# Side-chain swaps in a minibinder against a GAF domain protein

The target was a GAF domain protein from Frankiaceae; the sequence used may represent just one domain. Its binding site was largely helical, with leucine, isoleucine, valine and alanine side chains lying among charged residues.

Target sequence: MTYDPGDVAAEIVLALRLRLDADRVTLRLDTPGMNFPCAAESTAPGVRAMTTDNSLDQRGAATAQWIMATRQVLVQPDLTAVDPAPPQPLMDVYGVRAQMLAPVVVADVVTGWLSAHSLRPRPWTEDDAATIKAAATVTAQRIDEVRAGPGYTRWLA

Starting binder, 67 residues with three helices: MSEEVRREFIRELEEEYEKAREEGKGELDRERFLKKVEEMMKRLFEREGPKAFRFIRLWRVLLFLPR

A model of the two together, with the target as the first chain:
């Protein structure tokens, strides 16, 4: 697992989970030689973690390809019959029934995405979609600041 | 700002979240939760001063995103 120093990724996914009142939030980032590993995860009590599960074909997933192509937030209130379809284990192993995916775009590249999950169908509101979109923007900005070299950001100052 | 102070704040924040869910009978009373968080942020700033600015700003942006 690759984790950013200072726990910012962990704070982002936790804050987003609490704001959305979701069952799980993950951040996945493109890491050389790996298939979009989970960089950070926040789960509600009793919800199974996905952090160490590298068996899902994230790069090949229709949902991931959709957000990469469109650069839009994917909003799926009920996963039982959707297009694009999620990886099958998302429902079968982890019990996810609703999700949103928001692309993290850095320097015009989709570097990864945030996912929000519900274990029950959930009619995500416009506020919910705006929330995860804004969190993806914050994530992208933080990554860009780190990647841009010695410049510092006063994100919290 | 020390890692201990950061972890304490996050622990308290999760506790207030759970209280707000209990008071909402399993549905988050978001307004109450966010009001408590603002009080917590004010206290944190009073205690730690400018060295807590980055931390408070991150959480404020994430929890109080534009309407």

All structures and binding outcomes here were computed, and none was measured experimentally. Each round applied one or more swaps to the best binder so far, called the current lead.

## Round 1: Arginine 21 to glycine

Binder Arg21, in helix 1, formed a salt bridge with target Asp21. With glycine in its place, predicted affinity fell sharply. Gly21 made no lasting contact, and binder Ile10 came off target Glu11. Losing the charge pair probably hurt, and glycine may also have loosened the helix.

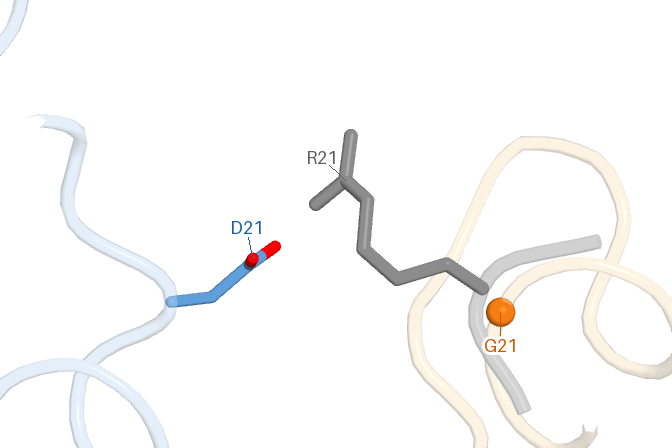
Arginine 21 (gray) to glycine (orange), with target Asp21 (blue). Here and below, any dashes link polar atoms that lie close in one sampled model; some don't hold up in repeat predictions, and the text doesn't count them.

## Round 2: Leucine 13 to methionine and arginine 30 to glutamate

Binder Leu13 rested on target Leu18. Binder Arg30 lay against target Arg19 and hydrogen-bonded to its backbone, despite the nearby positive charges of target Arg19 and Arg122.

The pair was predicted to bind far worse. Met13 still reached target Leu18, while Glu30 traded the backbone bond for a salt bridge with target Arg19. That bond may have mattered more than charge matching, although neither swap was tested alone.

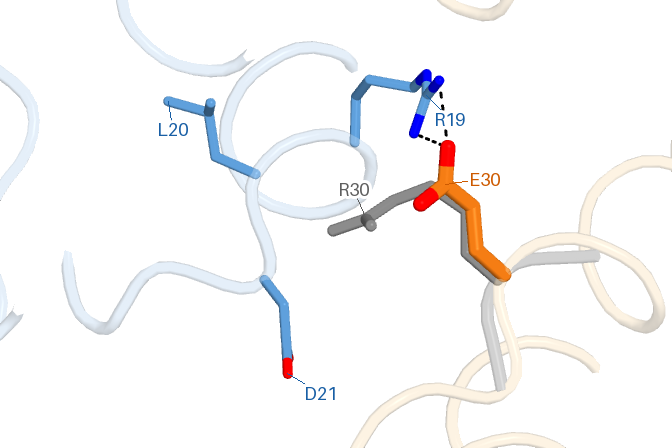
Arginine 30 to glutamate, with target Arg19, Leu20 and Asp21.

## Round 3: Leucine 62 to glutamine

Binder Leu62, in helix 3, nestled among target Ile12, Ala15, Ala135 and Val138. Glutamine was predicted to be strongly deleterious. The variant could not be placed reliably on the target, perhaps because this nonpolar patch offered an amide few hydrogen-bond partners.

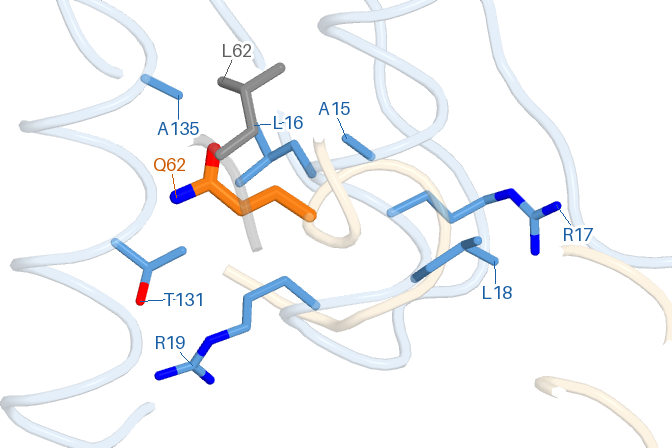
Leucine 62 to glutamine, overlaid on the earlier pose, with target Ala15, Leu16 and Ala135.

## Round 4: Arginine 57 to tyrosine and valine 61 to isoleucine

Binder Arg57 had no stable partner on the target, and binder Val61 only grazed target Val138. This variant underperformed the current lead in silico. Tyr57 likewise found no partner and Ile61 kept the same marginal touch, so the contacts did not explain the decline.

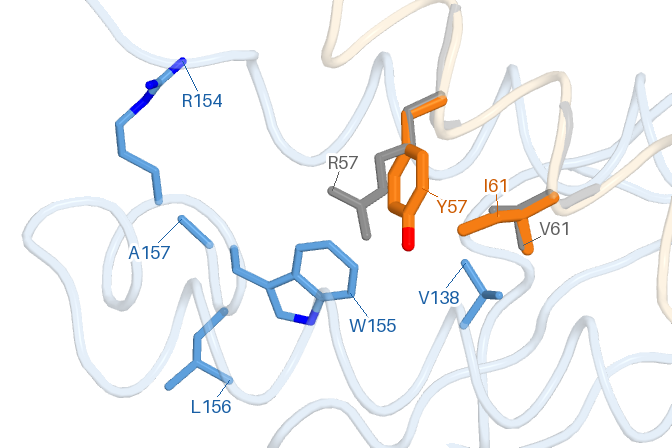
Valine 61 to isoleucine and arginine 57 to tyrosine, with target Val138, Arg154 and Trp155.

## Round 5: Tyrosine 17 to asparagine and arginine 21 to glutamate

Binder Tyr17 covered target Leu18 and hydrogen-bonded to target Asp21, the salt-bridge partner of binder Arg21. Predicted affinity fell steeply, and no dependable bound arrangement emerged. Asparagine may have been too small to replace the ring, and glutamate may have repelled the target aspartate.

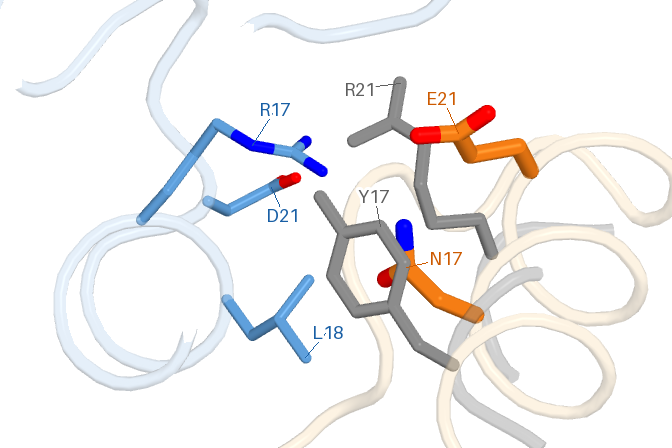
Tyrosine 17 to asparagine and arginine 21 to glutamate, overlaid on the earlier pose, with target Arg17, Leu18 and Asp21.

## Round 6: Arginine 30 to phenylalanine and phenylalanine 55 to histidine

Binder Arg30 held the backbone of target Arg19, while binder Phe55 leaned on target Glu11. Together the swaps were predicted to be highly deleterious, and the binder's placement was uncertain. Phenylalanine's side chain could not donate the hydrogen bond, but the more polar histidine might also have contributed.

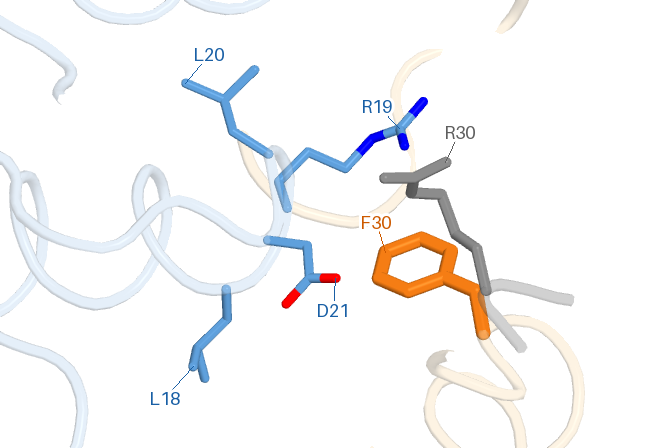
Arginine 30 to phenylalanine, with target Leu18, Arg19, Leu20 and Asp21.

## Round 7: Arginine 30 to aspartate

Binder Arg30, the neighbor of target Arg19, was now swapped alone. The variant was predicted to bind much worse. Asp30 made no persistent contact, and binder Trp59 lost its hydrogen bond to target Glu11. A negative charge near the target's arginines apparently could not replace arginine's reach and hydrogen-bond donation.

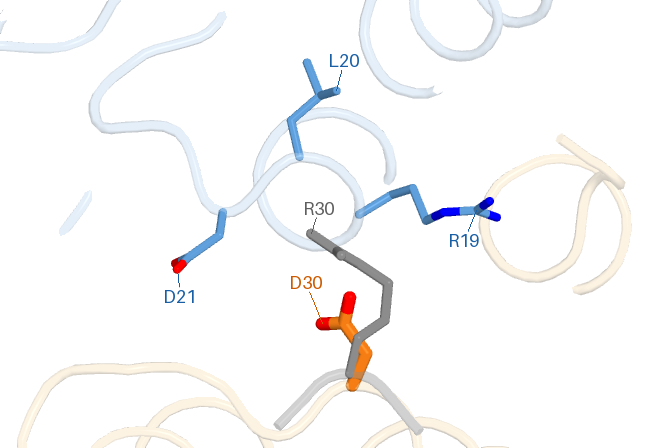
Arginine 30 to aspartate, with target Arg19, Leu20 and Asp21.

## Round 8: Leucine 62 to tyrosine

Binder Leu62 occupied the nonpolar patch around target Ala15 and Ala135. Tyrosine underperformed by a wide margin in silico, giving no trustworthy binding geometry. Its hydroxyl-bearing ring was plausibly too bulky or too polar for that space.

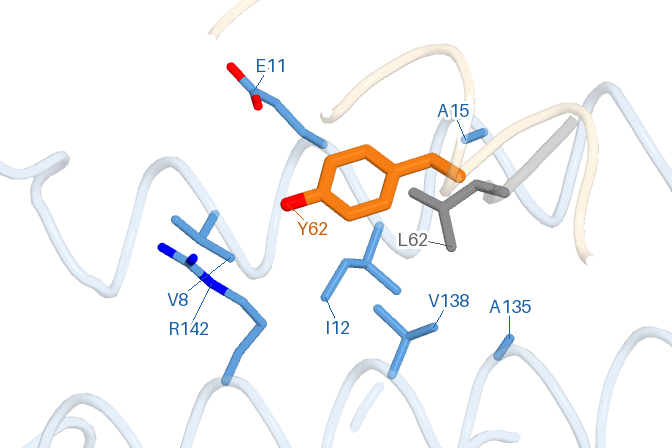
Leucine 62 to tyrosine, with target Ile12, Ala15, Ala135 and Val138.

## Round 9: Arginine 6 to tyrosine

Binder Arg6 formed a salt bridge with target Glu11. The swap brought a large fall in predicted affinity. Tyr6 lay against the same glutamate and hydrogen-bonded to it, while binder Ile10 shifted to target Leu14 and binder Glu14 lost touch with that leucine. A neutral hydrogen bond seemed a poor substitute for the charge pair.

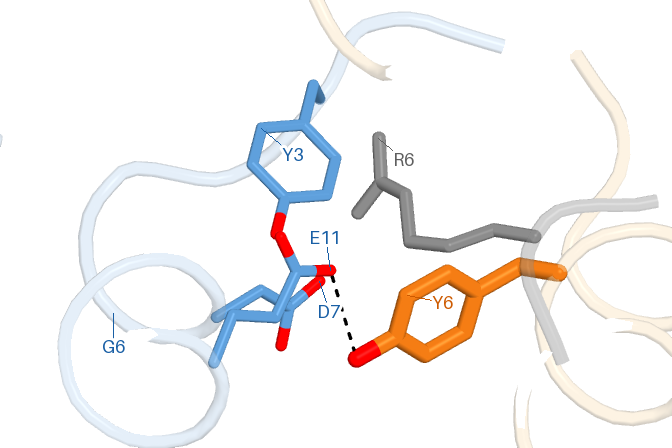
Arginine 6 to tyrosine, with target Tyr3, Asp7 and Glu11.

## Round 10: Tyrosine 17 to arginine and tryptophan 59 to leucine

Binder Tyr17 engaged target Leu18 and Asp21. Binder Trp59 spread over target Glu11, Leu14 and Ala15, hydrogen-bonding to the glutamate. The variant was predicted to bind far worse, and its contacts could not be assigned confidently. Losing either ring could have cost both packing and hydrogen bonding.

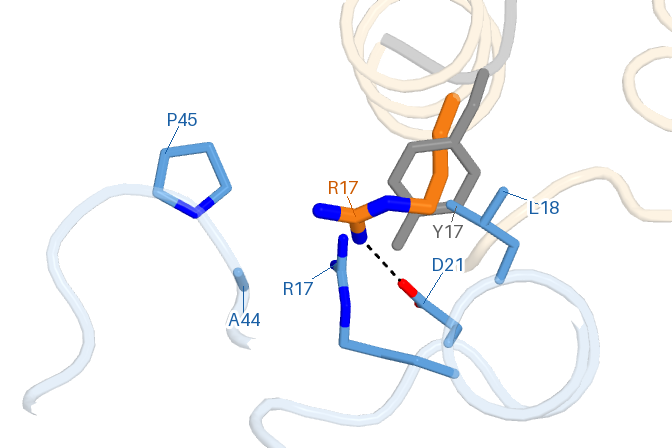
Tyrosine 17 to arginine, with target Arg17, Leu18 and Asp21.

## Round 11: Glutamate 27 to lysine and leucine 62 to valine

Binder Glu27 sat in a loop without a regular target partner, whereas binder Leu62 touched target Ile12, Ala15, Ala135 and Val138. The combination was predicted to be beneficial, and both swaps were carried into the current lead.

Lys27 brushed target Asp21, and Val62 settled on target Ile12, Ala15 and Leu16. Binder Arg30 gained a salt bridge with target Asp128, while binder Leu34 and Leu58 met target Arg19 and Ile12, respectively. A compact valine may have let the helices seat differently, and lysine may have suited the nearby aspartate, but neither could be credited alone.

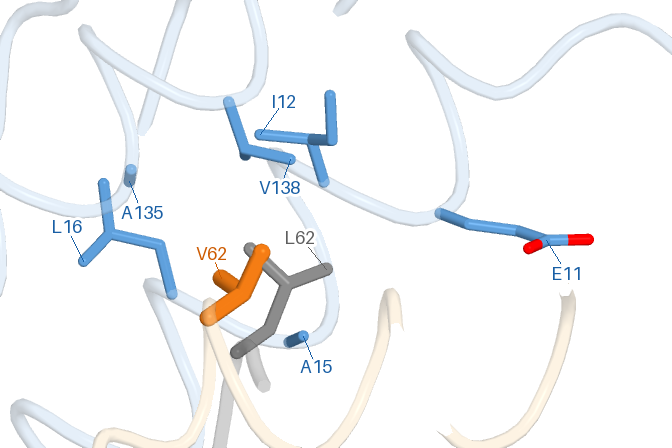
Leucine 62 to valine, with target Ile12, Ala15 and Leu16.

## Round 12: Leucine 13 to phenylalanine

Binder Leu13 lay against target Leu18. Phenylalanine sent predicted affinity far below that of the current lead and left the bound arrangement unresolved. The ring may have disturbed a snug fit shaped around leucine.

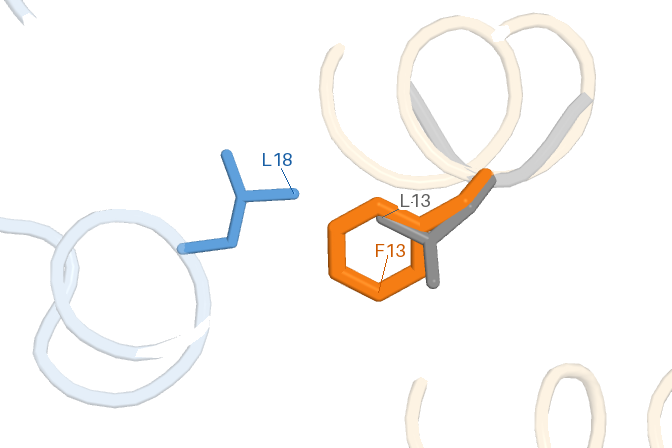
Leucine 13 to phenylalanine, overlaid on the earlier pose, with target Leu18.

## Round 13: Lysine 27 to methionine and leucine 63 to lysine

Binder Lys27 only skimmed target Asp21. Binder Leu63 rested on target Ala15 and Arg19, with its backbone hydrogen-bonded to the arginine. In silico the pair underperformed badly, with no reliable placement. Putting lysine beside target Arg19 could have caused repulsion, though the loop swap might have shared the blame.

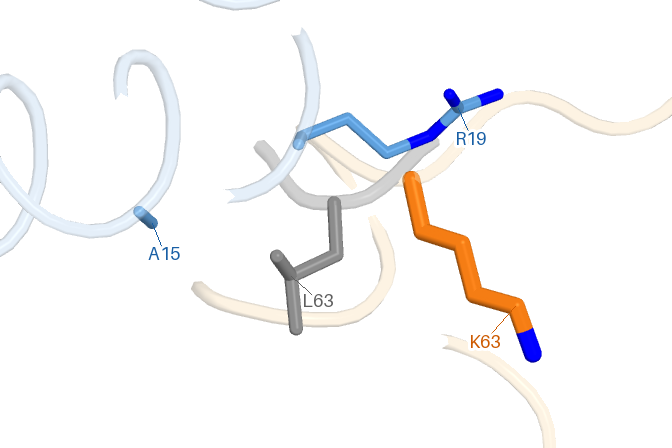
Leucine 63 to lysine, with target Ala15 and Arg19.

## Round 14: Leucine 65 to proline

Binder Leu65, in the tail, had originally touched target Thr131 and Ala134 but had no steady partner in the current lead. With proline, predicted affinity rose, and the swap was kept.

Pro65 tucked against target Arg19 and Thr131, although binder Val62 left target Ile12 and binder Phe64 left target Ala130 and Thr131. Proline's ring restricts the backbone and may have held the tail in a favorable shape.

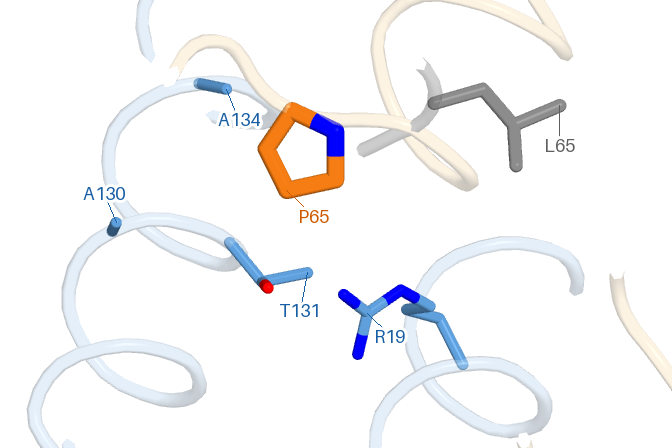
Leucine 65 to proline, with the old binder overlaid on the new pose beside target Arg19, Ala130, Thr131 and Ala134.

## Round 15: Arginine 30 to alanine and tryptophan 59 to valine

Binder Arg30 and Trp59 supplied packing and hydrogen bonds at target Arg19 and Glu11, respectively. The variant was predicted to bind worse than the current lead. Neither replacement kept a stable contact, and binder Pro65 lost target Arg19. Both new side chains were probably too short, though their separate costs were unknown.

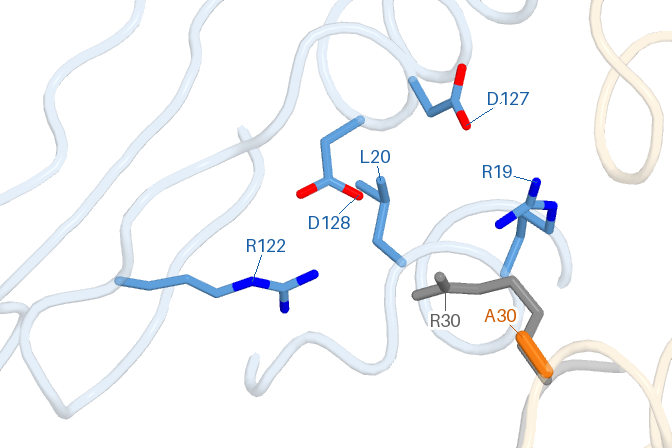
Arginine 30 to alanine, with target Arg19, Arg122 and Asp128.

## Round 16: Methionine 1 to leucine

The binder's Met1 made glancing contact with the target's own Met1. Leucine was predicted to be roughly neutral and was not kept. Leu1 had no consistent partner, suggesting that this terminus contributed little.

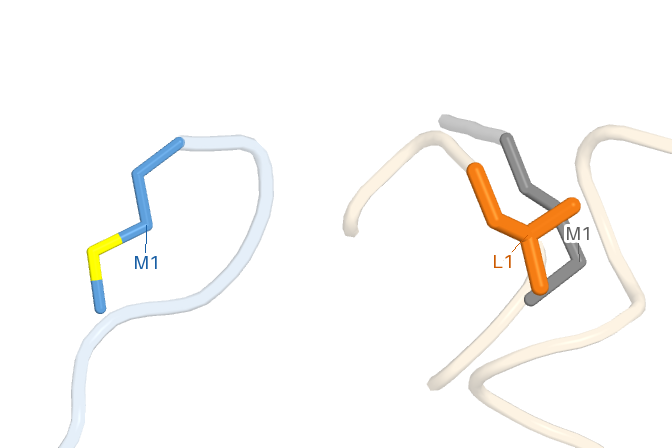
Binder methionine 1 to leucine, with target Met1.

## The resulting design and what the target favored

The best design came from round 14, combining glutamate 27 to lysine, leucine 62 to valine and leucine 65 to proline. It was predicted to bind far better than the start, with a confidently modelled interface.

Final sequence: MSEEVRREFIRELEEEYEKAREEGKGKLDRERFLKKVEEMMKRLFEREGPKAFRFIRLWRVVLFPPR

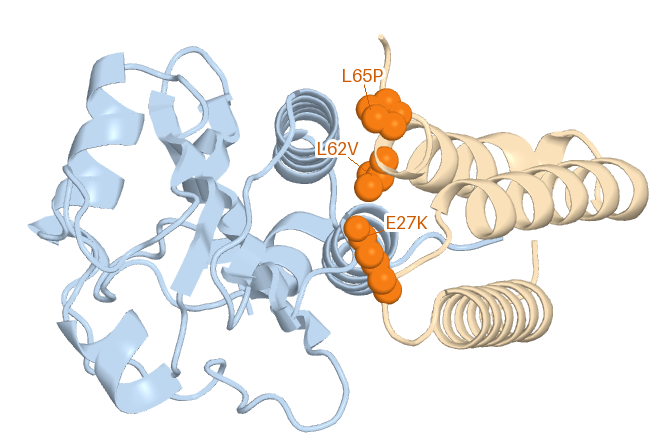
The final complex, with the target pale blue, the binder pale orange and side chains differing from the start as orange spheres.

Along binder helix 1, the predictions favored arginines at positions 6 and 21, paired with target Glu11 and Asp21. Between them, binder Leu13 and Tyr17 joined Phe33 of helix 2 around target Leu18. At binder position 30, they favored arginine, long enough to hydrogen-bond to the target backbone despite neighboring positive charges.

In helix 3, the favored binder placed Trp59 and Leu63 over target Ala15, although both were tested only in paired swaps. Position 62 suited a modest aliphatic side chain, with valine preferred when accompanied by Lys27, and the tail suited proline at 65.

The predictions argued against removing helix 1's salt bridges, putting an aromatic ring at binder position 13, placing polar or bulky groups at 62, or making position 30 acidic merely because target arginines lay nearby.